# Fitting a nanobody to a leucine-rich patch on YgiN

Exposed leucines ringed by charged and polar groups pose a mixed chemical problem. A binder has to cover the hydrocarbon without taking water away from polar atoms that it cannot supply with new partners. Such a site, built from helices and strands, lay on the target here, the quinol monooxygenase YgiN from Pseudoduganella.

Target sequence: MIAISARITLAPEFTAAFGQAAAAIIAPTREESGCNYYVFGRDIEDANVILISEEWASEEALLDHLKSAHITDFLKKTQAMKMLGLEVKKYRVSSVGGMDS

Starting nanobody (VHH): QVQLQESGGGLVQPGGSLRLSCAASGLTSSILTMGWFRQAPGKEREFVAMISTLVDHTDYADSVKGRFTISRDNGKNTVYLQMDSLKPEDTAVYYCAASSYPSILLMRRGLGVSWGQGTQVTVSS

Here is the predicted structure of the unmutated complex.
């Protein structure tokens, strides 16, 4: 199982447009086979920071996502938006359980 | 502000081998895909190979499958292209590419990438 944590810092003039483009890929992404979790959020302390939390059943599921038309279209729409920072971490996870595990 | 430096090009006979290297410097923490393209005289730049830093995935143009191998150095922002069984049609300037976009399709199309200066590979009898 793969978990992704991403932090994107945007130039302030692009924050609203980025959010609108991101909203369009949520439902298609959550419908992908092997998408367990897919959320975009704003940093409470900085409205120009977007936090992304993802969980994929396998590396193959993540690869299929990265080949998808909706993610490719999203990246095309956002390629002109100035990013001031991008941090992405991948976690290879052996197990996931509730707090009572 | 990623800078890319290619090396390892040269003159080789048909059937020979070369290994290209590309070292990235600058803002390298944002690099999610790296790849190689080539441009023969009078032709458009074409995709050769790519590697994702996010998933364990490599991809190749059909014309080089089974002959070329892309790899990267873990913990370093260096990508390699091992070129075996070289043919005269492999003669080109080879360009390293890097992107902060995770899309495999965008890398294959050379969209949203930073380019190196290029290194000449000549395969001649």
């Amino acid at each position: 199982m793969i978990a992704i944590s991403a932090r994107i810092t945007l130039a302030p003039e692009f924050t609203a447009a980025f959010g609108q483009a991101a909203a369009a890929i949520i439902a298609p992404t959550r419908e992908e086979s092997g998408c367990n979790y897919y959320v975009f959020g704003r940093d409470i302390e900085d409205a120009n920071v977007i936090l992304i939390s993802e969980e994929w059943a396998s590396e193959e599921a993540l690869l299929d996502h990265l080949k998808s038309a909706h993610i490719t279209d999203f990246l095309k729409k956002t390629q002109a938006m100035k990013m001031l920072g991008l941090e992405v971490k991948k976690y290879r996870v052996s197990s996931v359980g509730g707090m009572d595990s | 502000q990623v800078q890319l430096q290619e090396s390892g090009g040269g003159l080789v006979q048909p059937g020979g081998s070369l290994r290209l290297s590309c070292a990235a410097s600058g803002l390298t923490s944002s690099i999610l895909t790296m790849g190689w393209f080539r441009q023969a005289p009078g032709k458009e730049r074409e995709f050769v190979a790519m590697i994702s830093t996010l998933v364990d995935h490599t991809d190749y143009a059909d014309s080089v499958k089974g002959r070329f191998t892309i790899s990267r150095d873990n913990g370093k922002n260096t990508v390699y292209l091992q070129m075996d069984s070289l043919k005269p049609e492999d003669t080109a300037v080879y360009y390293c590419a890097a992107s902060s976009y995770p899309s495999i399709l965008l890398m294959r199309r050379g969209l949203g990438v930073s380019w190196g200066q290029g290194t000449q590979v000549t395969v001649s009898s």

Residues are numbered sequentially along each chain, not by an antibody scheme. All structures and outcomes were predicted by computation rather than measured. Each design was made from the template, meaning the best design so far, by changing residues in the binding loops CDR1, CDR2 and CDR3.

## 1. L106F

Consider L106F in CDR3, where the binder's leucine rested against target T72, L75 and K76. The change was predicted to hurt binding. No reliable complex emerged, so the phenylalanine's contacts were unknown. A broad, rigid ring may have fitted this helical surface less well than a branched chain.

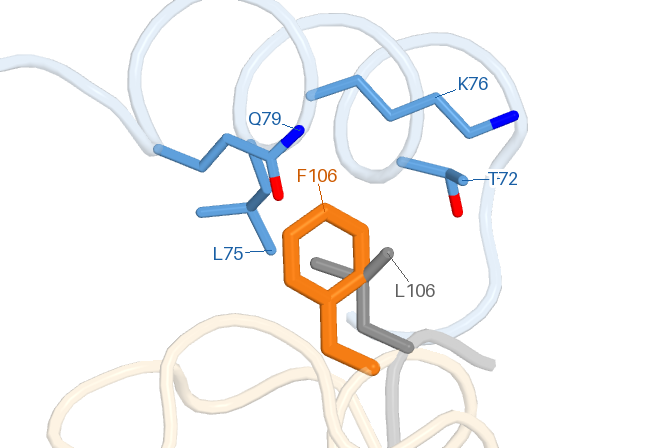
L106F is shown with the old side chain in gray, the new one in orange and target T72, L75, K76 and Q79 in blue. In every panel, a dashed line is a polar contact in that particular model; a bond that most other predictions lack is treated as absent in the text.

## 2. D56W

D56W removed a CDR2 aspartate that lay near another negative charge, target E59. Bearing this change, the binder was expected to hold the target less strongly. Its placement became uncertain. Relieving repulsion can help in principle, but the bulk of tryptophan may have cost more than it saved.

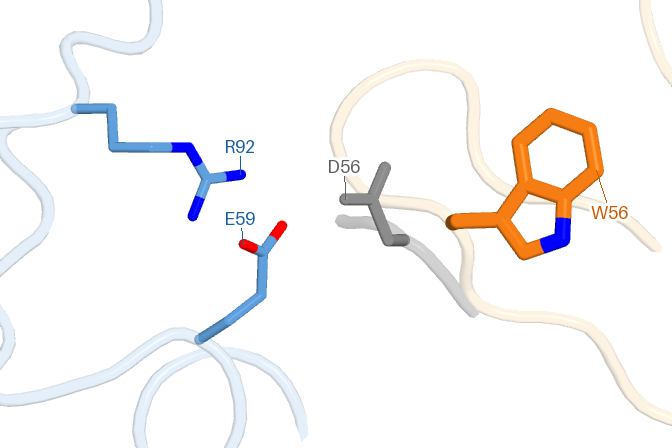
D56W is laid onto the template's pose beside target E59 and R92.

## 3. L54V, S103T and R109M

Binder L54 in CDR2 made a backbone hydrogen bond with target K90. In CDR3, S103 hydrogen-bonded to target T72, and R109 sat near the like-charged target K76. It was L54V, S103T and R109M that were evaluated together, and the result was a looser predicted binder than the template. With no dependable structure, the loss could not be assigned to any one change.

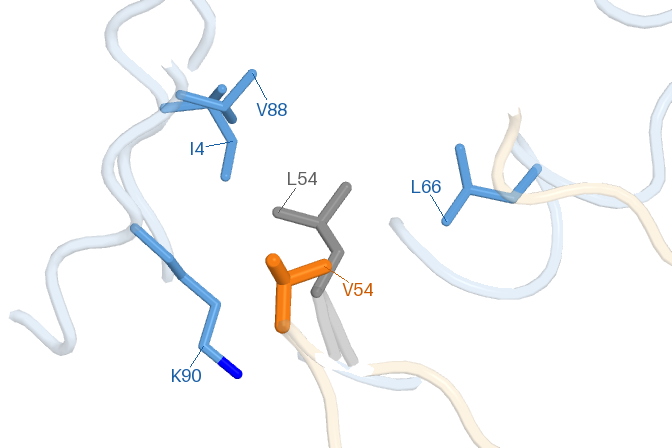
L54V is overlaid on the template's pose among target I4, L66, V88 and K90.

## 4. L54Q, D56Y and P102M

L54Q and D56Y altered the CDR2 residues beside target K90 and E59, while P102M replaced a CDR3 proline lying against target L66 and L75. Together they reduced predicted affinity, and the binding geometry was unresolved. Losing proline's backbone restraint was one possible cause among several.

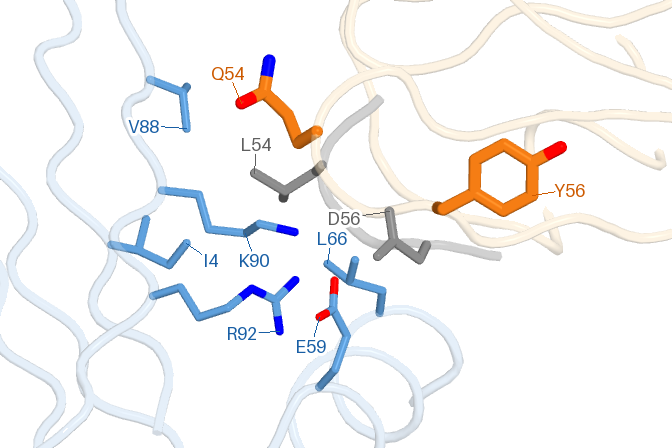
L54Q and D56Y are superimposed on the template's pose near target E59, L66, V88 and K90.

## 5. S103R

S103R put a long, positive side chain in place of the binder serine that hydrogen-bonded to target T72. This variant was computed to be a weaker binder than the template. Its contacts could not be established, but arginine plausibly could not reproduce a bond made by a hydroxyl so close to the backbone.

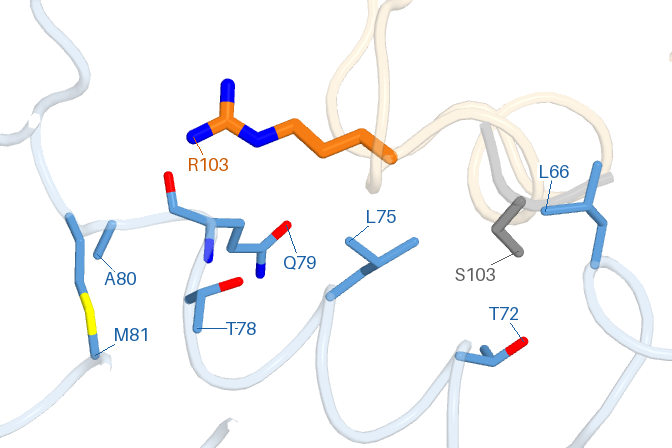
S103R is laid onto the template's pose near target L66, T72, L75 and Q79.

## 6. L32F, L105G and L106P

Take L32F, L105G and L106P together. Binder L32 in CDR1 had touched target V88, L105 had touched target T72, and L106 had spanned target T72, L75 and K76. The combination hurt modelled binding and gave no trustworthy complex. Adjacent glycine and proline could have reshaped CDR3, although their effects were not separated from that of L32F.

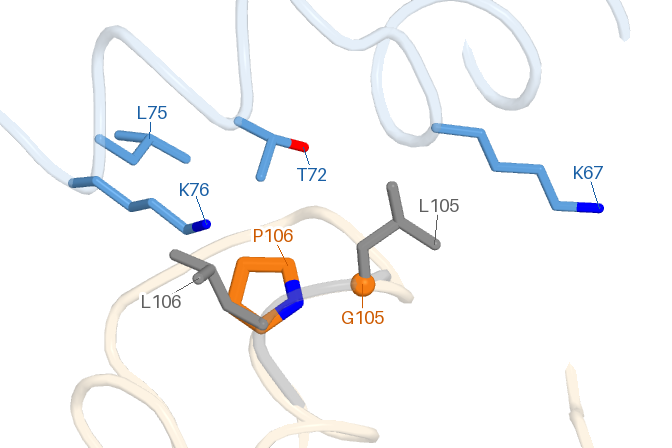
L106P and L105G are overlaid on the template's pose beside target K67, T72, L75 and K76.

## 7. P102V

P102V replaced the binder proline that nestled against target L66 and L75. With valine there, the binder was predicted to bind less strongly, and it could not be placed with confidence. Because valine is also compact and nonpolar, the result suggested that proline's ring shape or its hold on the backbone mattered.

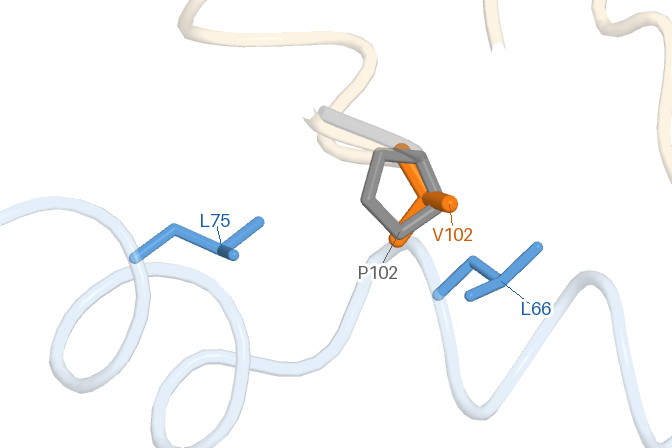
P102V is shown with target L66 and L75.

## 8. S30G

S30G removed the CDR1 side chain that leaned on target L86. On evaluation, the design was about as tight a predicted binder as the template, which was kept. Glycine only grazed that leucine, so the serine's packing probably contributed little at this stage.

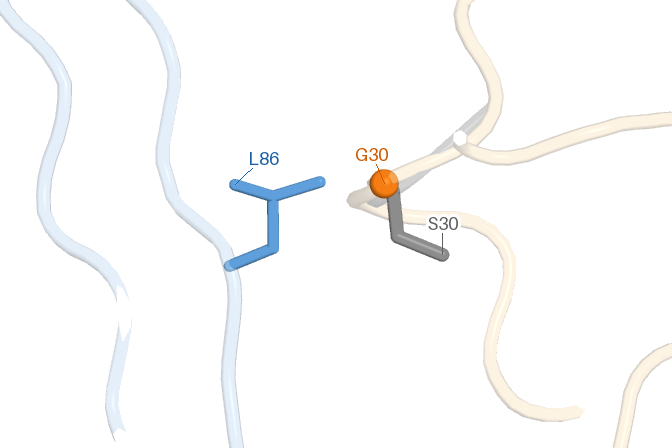
S30G is shown beside target L86.

## 9. S30D, V55P and Y101Q

S30D, V55P and Y101Q reached all three loops. Binder S30 had touched target L86, and V55 had touched target L62 and L66. Binder Y101 had lain against target L75 and Q79, hydrogen-bonding to the latter's backbone. The changes lowered computed affinity and left no credible pose. Added polarity near leucines or a proline-distorted CDR2 could have been responsible.

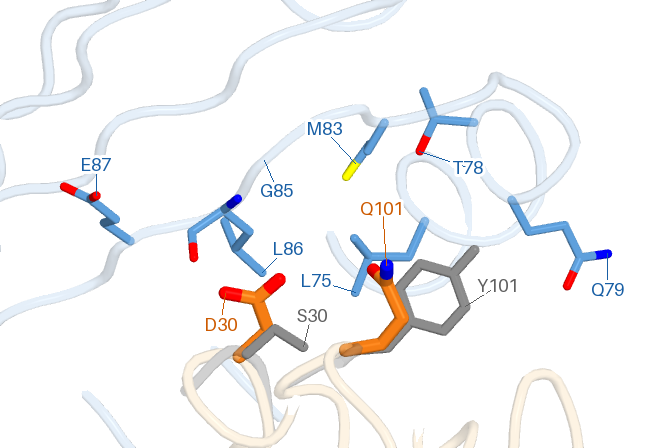
Y101Q and S30D are superimposed on the template's pose near target L75, Q79, L86 and E87.

## 10. L32Y, S100D and P102I

L32Y enlarged the binder residue on target V88, S100D charged a CDR3 position that skimmed target L86, and P102I replaced the proline on target L66 and L75. The variant was a weaker predicted binder than the template, with uncertain contacts. This fitted a preference for proline at binder position 102 without isolating it.

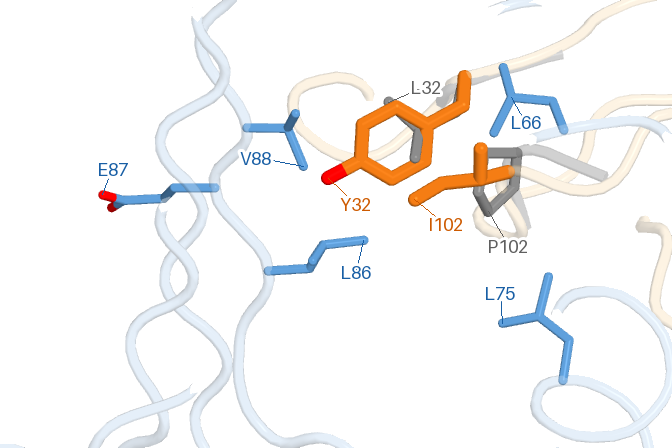
L32Y and P102I are laid onto the template's pose with target L66, L75, L86 and V88.

## 11. Y101A

Consider Y101A, which removed the binder ring lying on target L75 and Q79, where the tyrosine also hydrogen-bonded to the Q79 backbone. It helped predicted binding, and this design became the template. Alanine retained only the contact with target L75, so the contacts did not explain the gain. Perhaps a small residue let CDR3 settle with less strain.

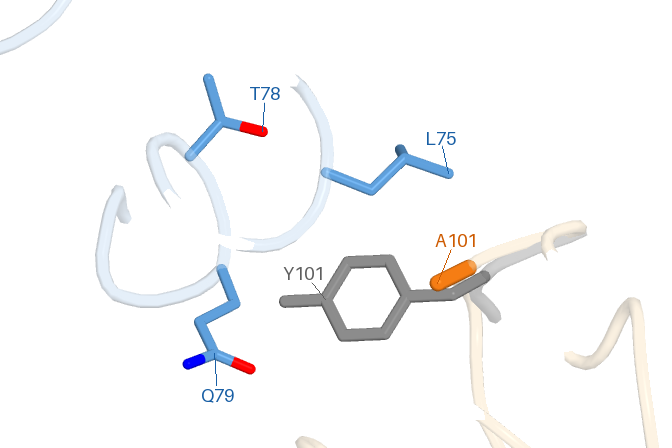
Y101A is shown with target L75, T78 and Q79.

## 12. S100D

S100D, now alone, replaced the binder serine that lightly brushed target L86. Bearing this change, the binder was expected to bind far less strongly than the new template. No convincing complex was found. In this version of the loop, a carboxylate may have been difficult to accommodate beside a nonpolar surface.

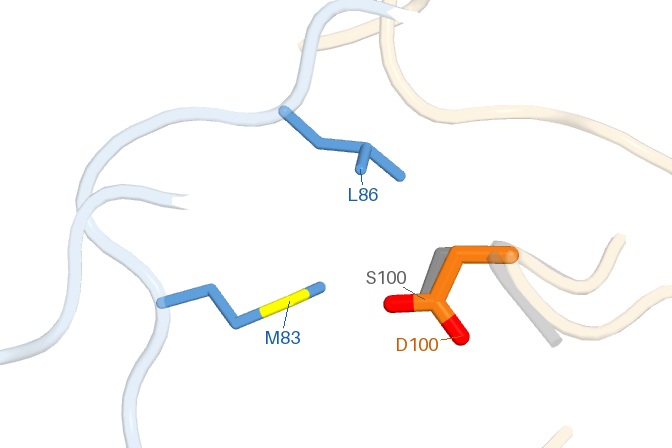
S100D is overlaid on the template's pose near target M83 and L86.

## 13. S29N, L54F and L105M

Binder S29 in CDR1 scarcely reached target L86, L54 had its backbone bond with target K90, and L105 now rested on target K67. It was S29N, L54F and L105M that were tested, giving a looser modelled binder than the template.

Binder F54 kept the backbone bond and packed against target I4, L62, L66 and V88, while M105 stayed on target K67. However, binder N29 had no steady contact, and L32 lost target V88. The new ring may have gained its packing at the expense of CDR1.

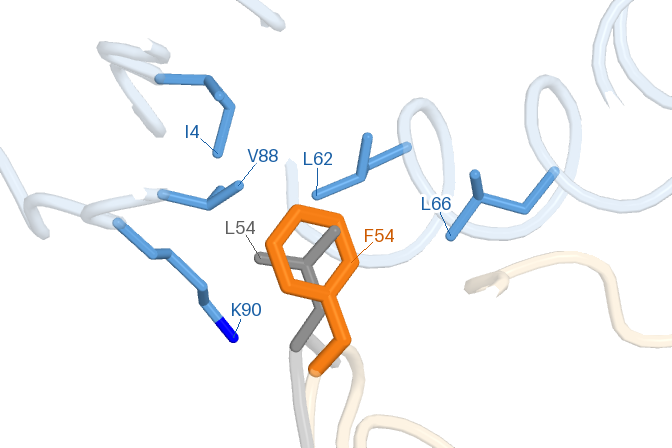
L54F is shown among target I4, L62, L66, V88 and K90.

## 14. R109E

R109E reversed the charge of the binder arginine near target K76. The change sharply reduced predicted affinity. Opposite charges should attract, but there was no reliable pose in which to look for a salt bridge, and the contacts left the loss unexplained.

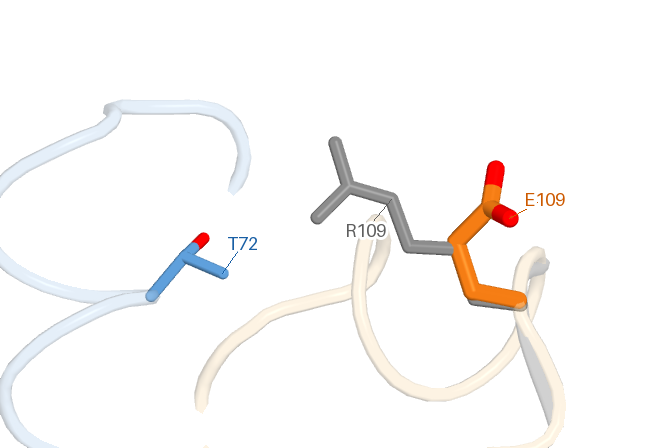
R109E is superimposed on the template's pose with target T72.

## 15. S30D, V55A and A101P

S30D charged the binder residue on target L86, V55A shortened the valine now spanning target L62, L63 and L66, and A101P constrained the position touching target L75. This variant was computed to be a much weaker binder than the template, and its pose was uncertain. Uncovering the leucine cluster was a plausible cost, though either of the other changes could have contributed.

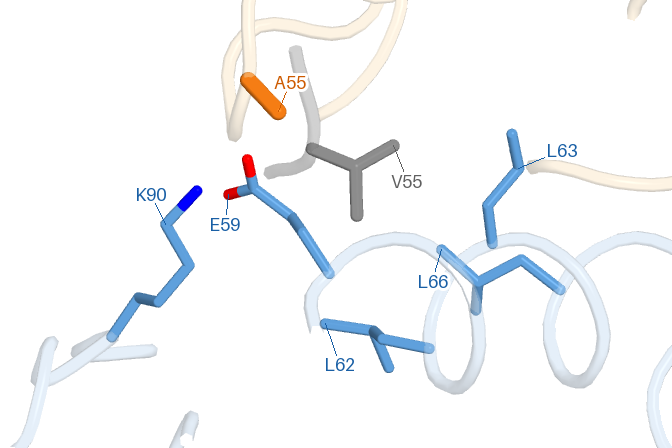
V55A is laid onto the template's pose beside target L62, L63 and L66.

## 16. L105P

Take L105P, at the CDR3 leucine that lay against target K67. It greatly helped predicted binding and joined Y101A in the template. Proline kept the contact with target K67 and also reached target T72, against which binder S103 now packed as well. Proline limits backbone rotation, so it may have held the loop in a shape suited to the helical surface.

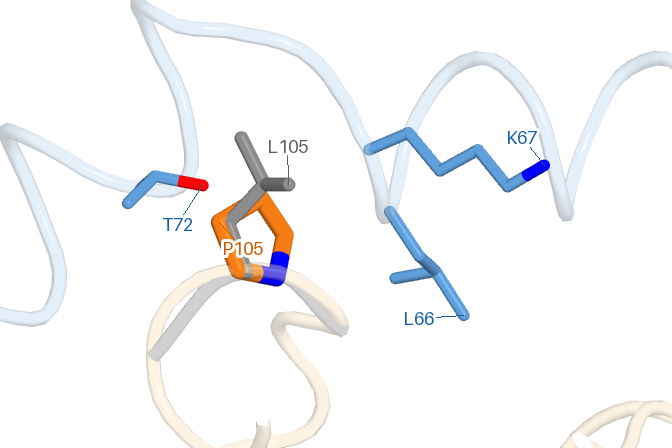
L105P is shown with target L66, K67 and T72.

## 17. A101Y, I104D and R109E

A101Y restored the binder tyrosine beside target L75, and R109E reversed the charge near target K76. I104D replaced a CDR3 isoleucine that touched target L63, L66 and K67 and shared a backbone-to-backbone hydrogen bond with L66. Bearing all three, the binder was predicted to bind far less strongly.

Binder D104 and E109 formed salt bridges with target K67 and K76, respectively. Binder Y101 regained its hydrogen bond and touched target L75, Q79 and M83, while L111 met target K76. Yet D104 lost target L63 and L66, including the backbone bond, V55 lost target L66, and S103 lost target T72. The new contacts apparently could not repay the loss of this central grip.

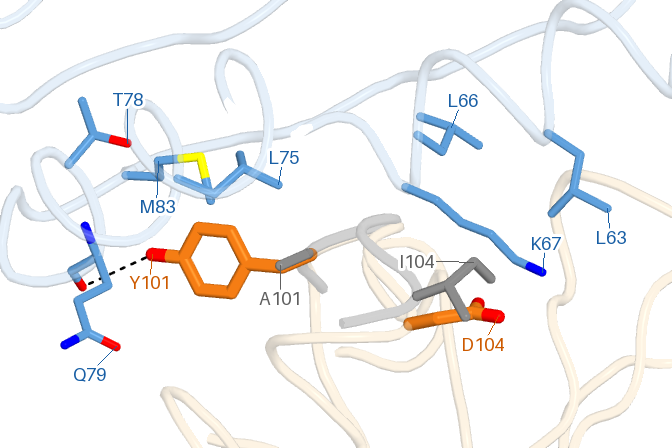
I104D and A101Y are shown with target L63, L66, K67, L75, Q79 and M83.

## 18. S100D, R109E and L111G

In CDR3, S100 skimmed target L86, R109 lay near target K76, and L111 grazed target K76 and Q79. It was S100D, R109E and L111G that were evaluated, and the result was a tighter predicted binder, which became the template.

Binder D100 packed against target L86, E109 formed a salt bridge with target K76, and G111 only brushed target Q79. CDR1 engaged more closely, with S29 packing on target L86 and both S29 and S30 hydrogen-bonding to its backbone. Meanwhile, binder I104 lost target L63, and L106 lost target T72.

S100D and R109E had each been strongly disfavored alone, before L105P was present. That proline, the flexibility of G111 or the pairing of the changes may have made room for them, but no design separated these possibilities.

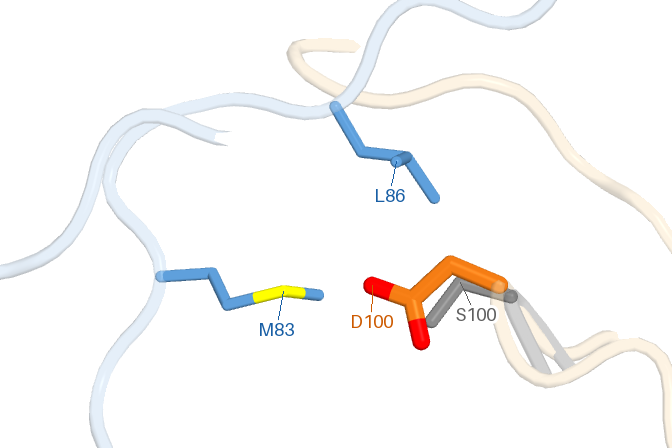
S100D is shown beside target M83 and L86.

## 19. L54Q, V55Y and H57L

L54Q, V55Y and H57L all fell in CDR2. Binder L54 had touched target L66 and bonded with K90, V55 had covered target L62, L63 and L66, and H57 had rested on target L63. The changes greatly reduced modelled affinity, so the template stayed. No secure pose emerged. A polar glutamine and a bulky tyrosine may have spoiled the fit to the leucines, though neither was tested alone.

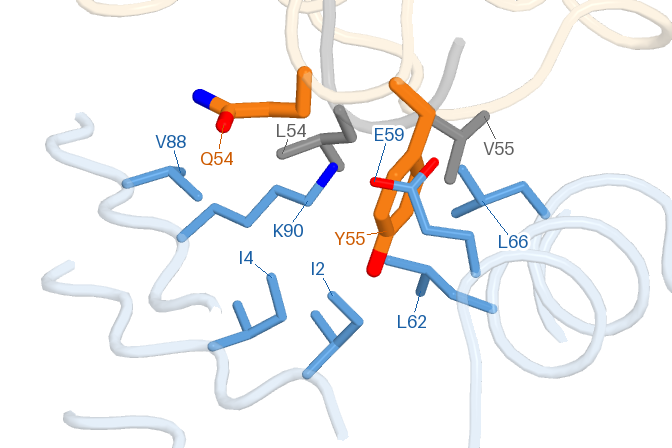
V55Y and L54Q are overlaid on the template's pose near target E59, L62, L66, V88 and K90.

## The resulting binder

Design 18 was the best overall, with far better predicted binding than the start and a confidently modelled interface. It carried S100D, Y101A, L105P, R109E and L111G.

Final sequence: QVQLQESGGGLVQPGGSLRLSCAASGLTSSILTMGWFRQAPGKEREFVAMISTLVDHTDYADSVKGRFTISRDNGKNTVYLQMDSLKPEDTAVYYCAASDAPSIPLMREGGGVSWGQGTQVTVSS

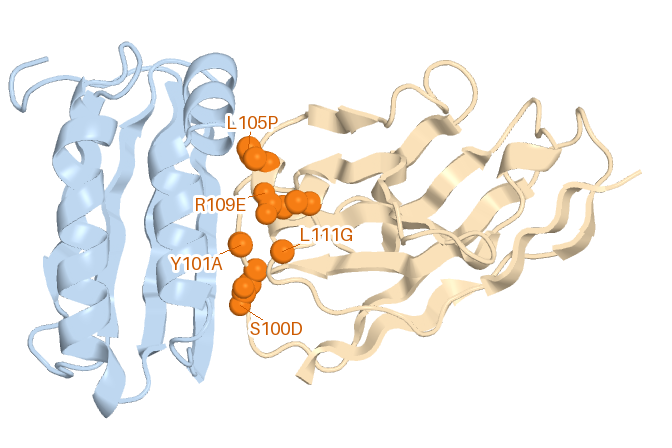
The whole final complex is shown with the target in pale blue, the binder in pale orange and the side chains that differ from the start as orange spheres.

## What the predictions favored for this target

The predictions favored compact, nonpolar side chains over the target's helical leucines. Binder L54, V55, P102 and I104 converged on target L66, while A101, P102 and L106 covered target L75. Binder V55 also reached target L62 and, with H57, target L63. Single changes supported alanine over tyrosine at binder position 101, proline at 102 and 105, leucine over phenylalanine at 106, and serine over arginine at 103, where it bonded to target T72.

Backbone hydrogen bonds accompanied this packing, linking binder I104 to target L66 and binder D56 to target E59. Along the target's strand, binder S29 and S30 bonded to L86, binder L54 bonded to K90, and binder L32 covered V88. Acidic residues at binder positions 100 and 109, the latter paired with target K76, were favored only together, in a loop that also held P105 and G111.

The predictions argued against much bulkier side chains at binder positions 56 and 103, an aromatic ring at 106, and replacing P102. More tentatively, they also argued against trading the nonpolar contacts of binder V55 and I104 for salt bridges.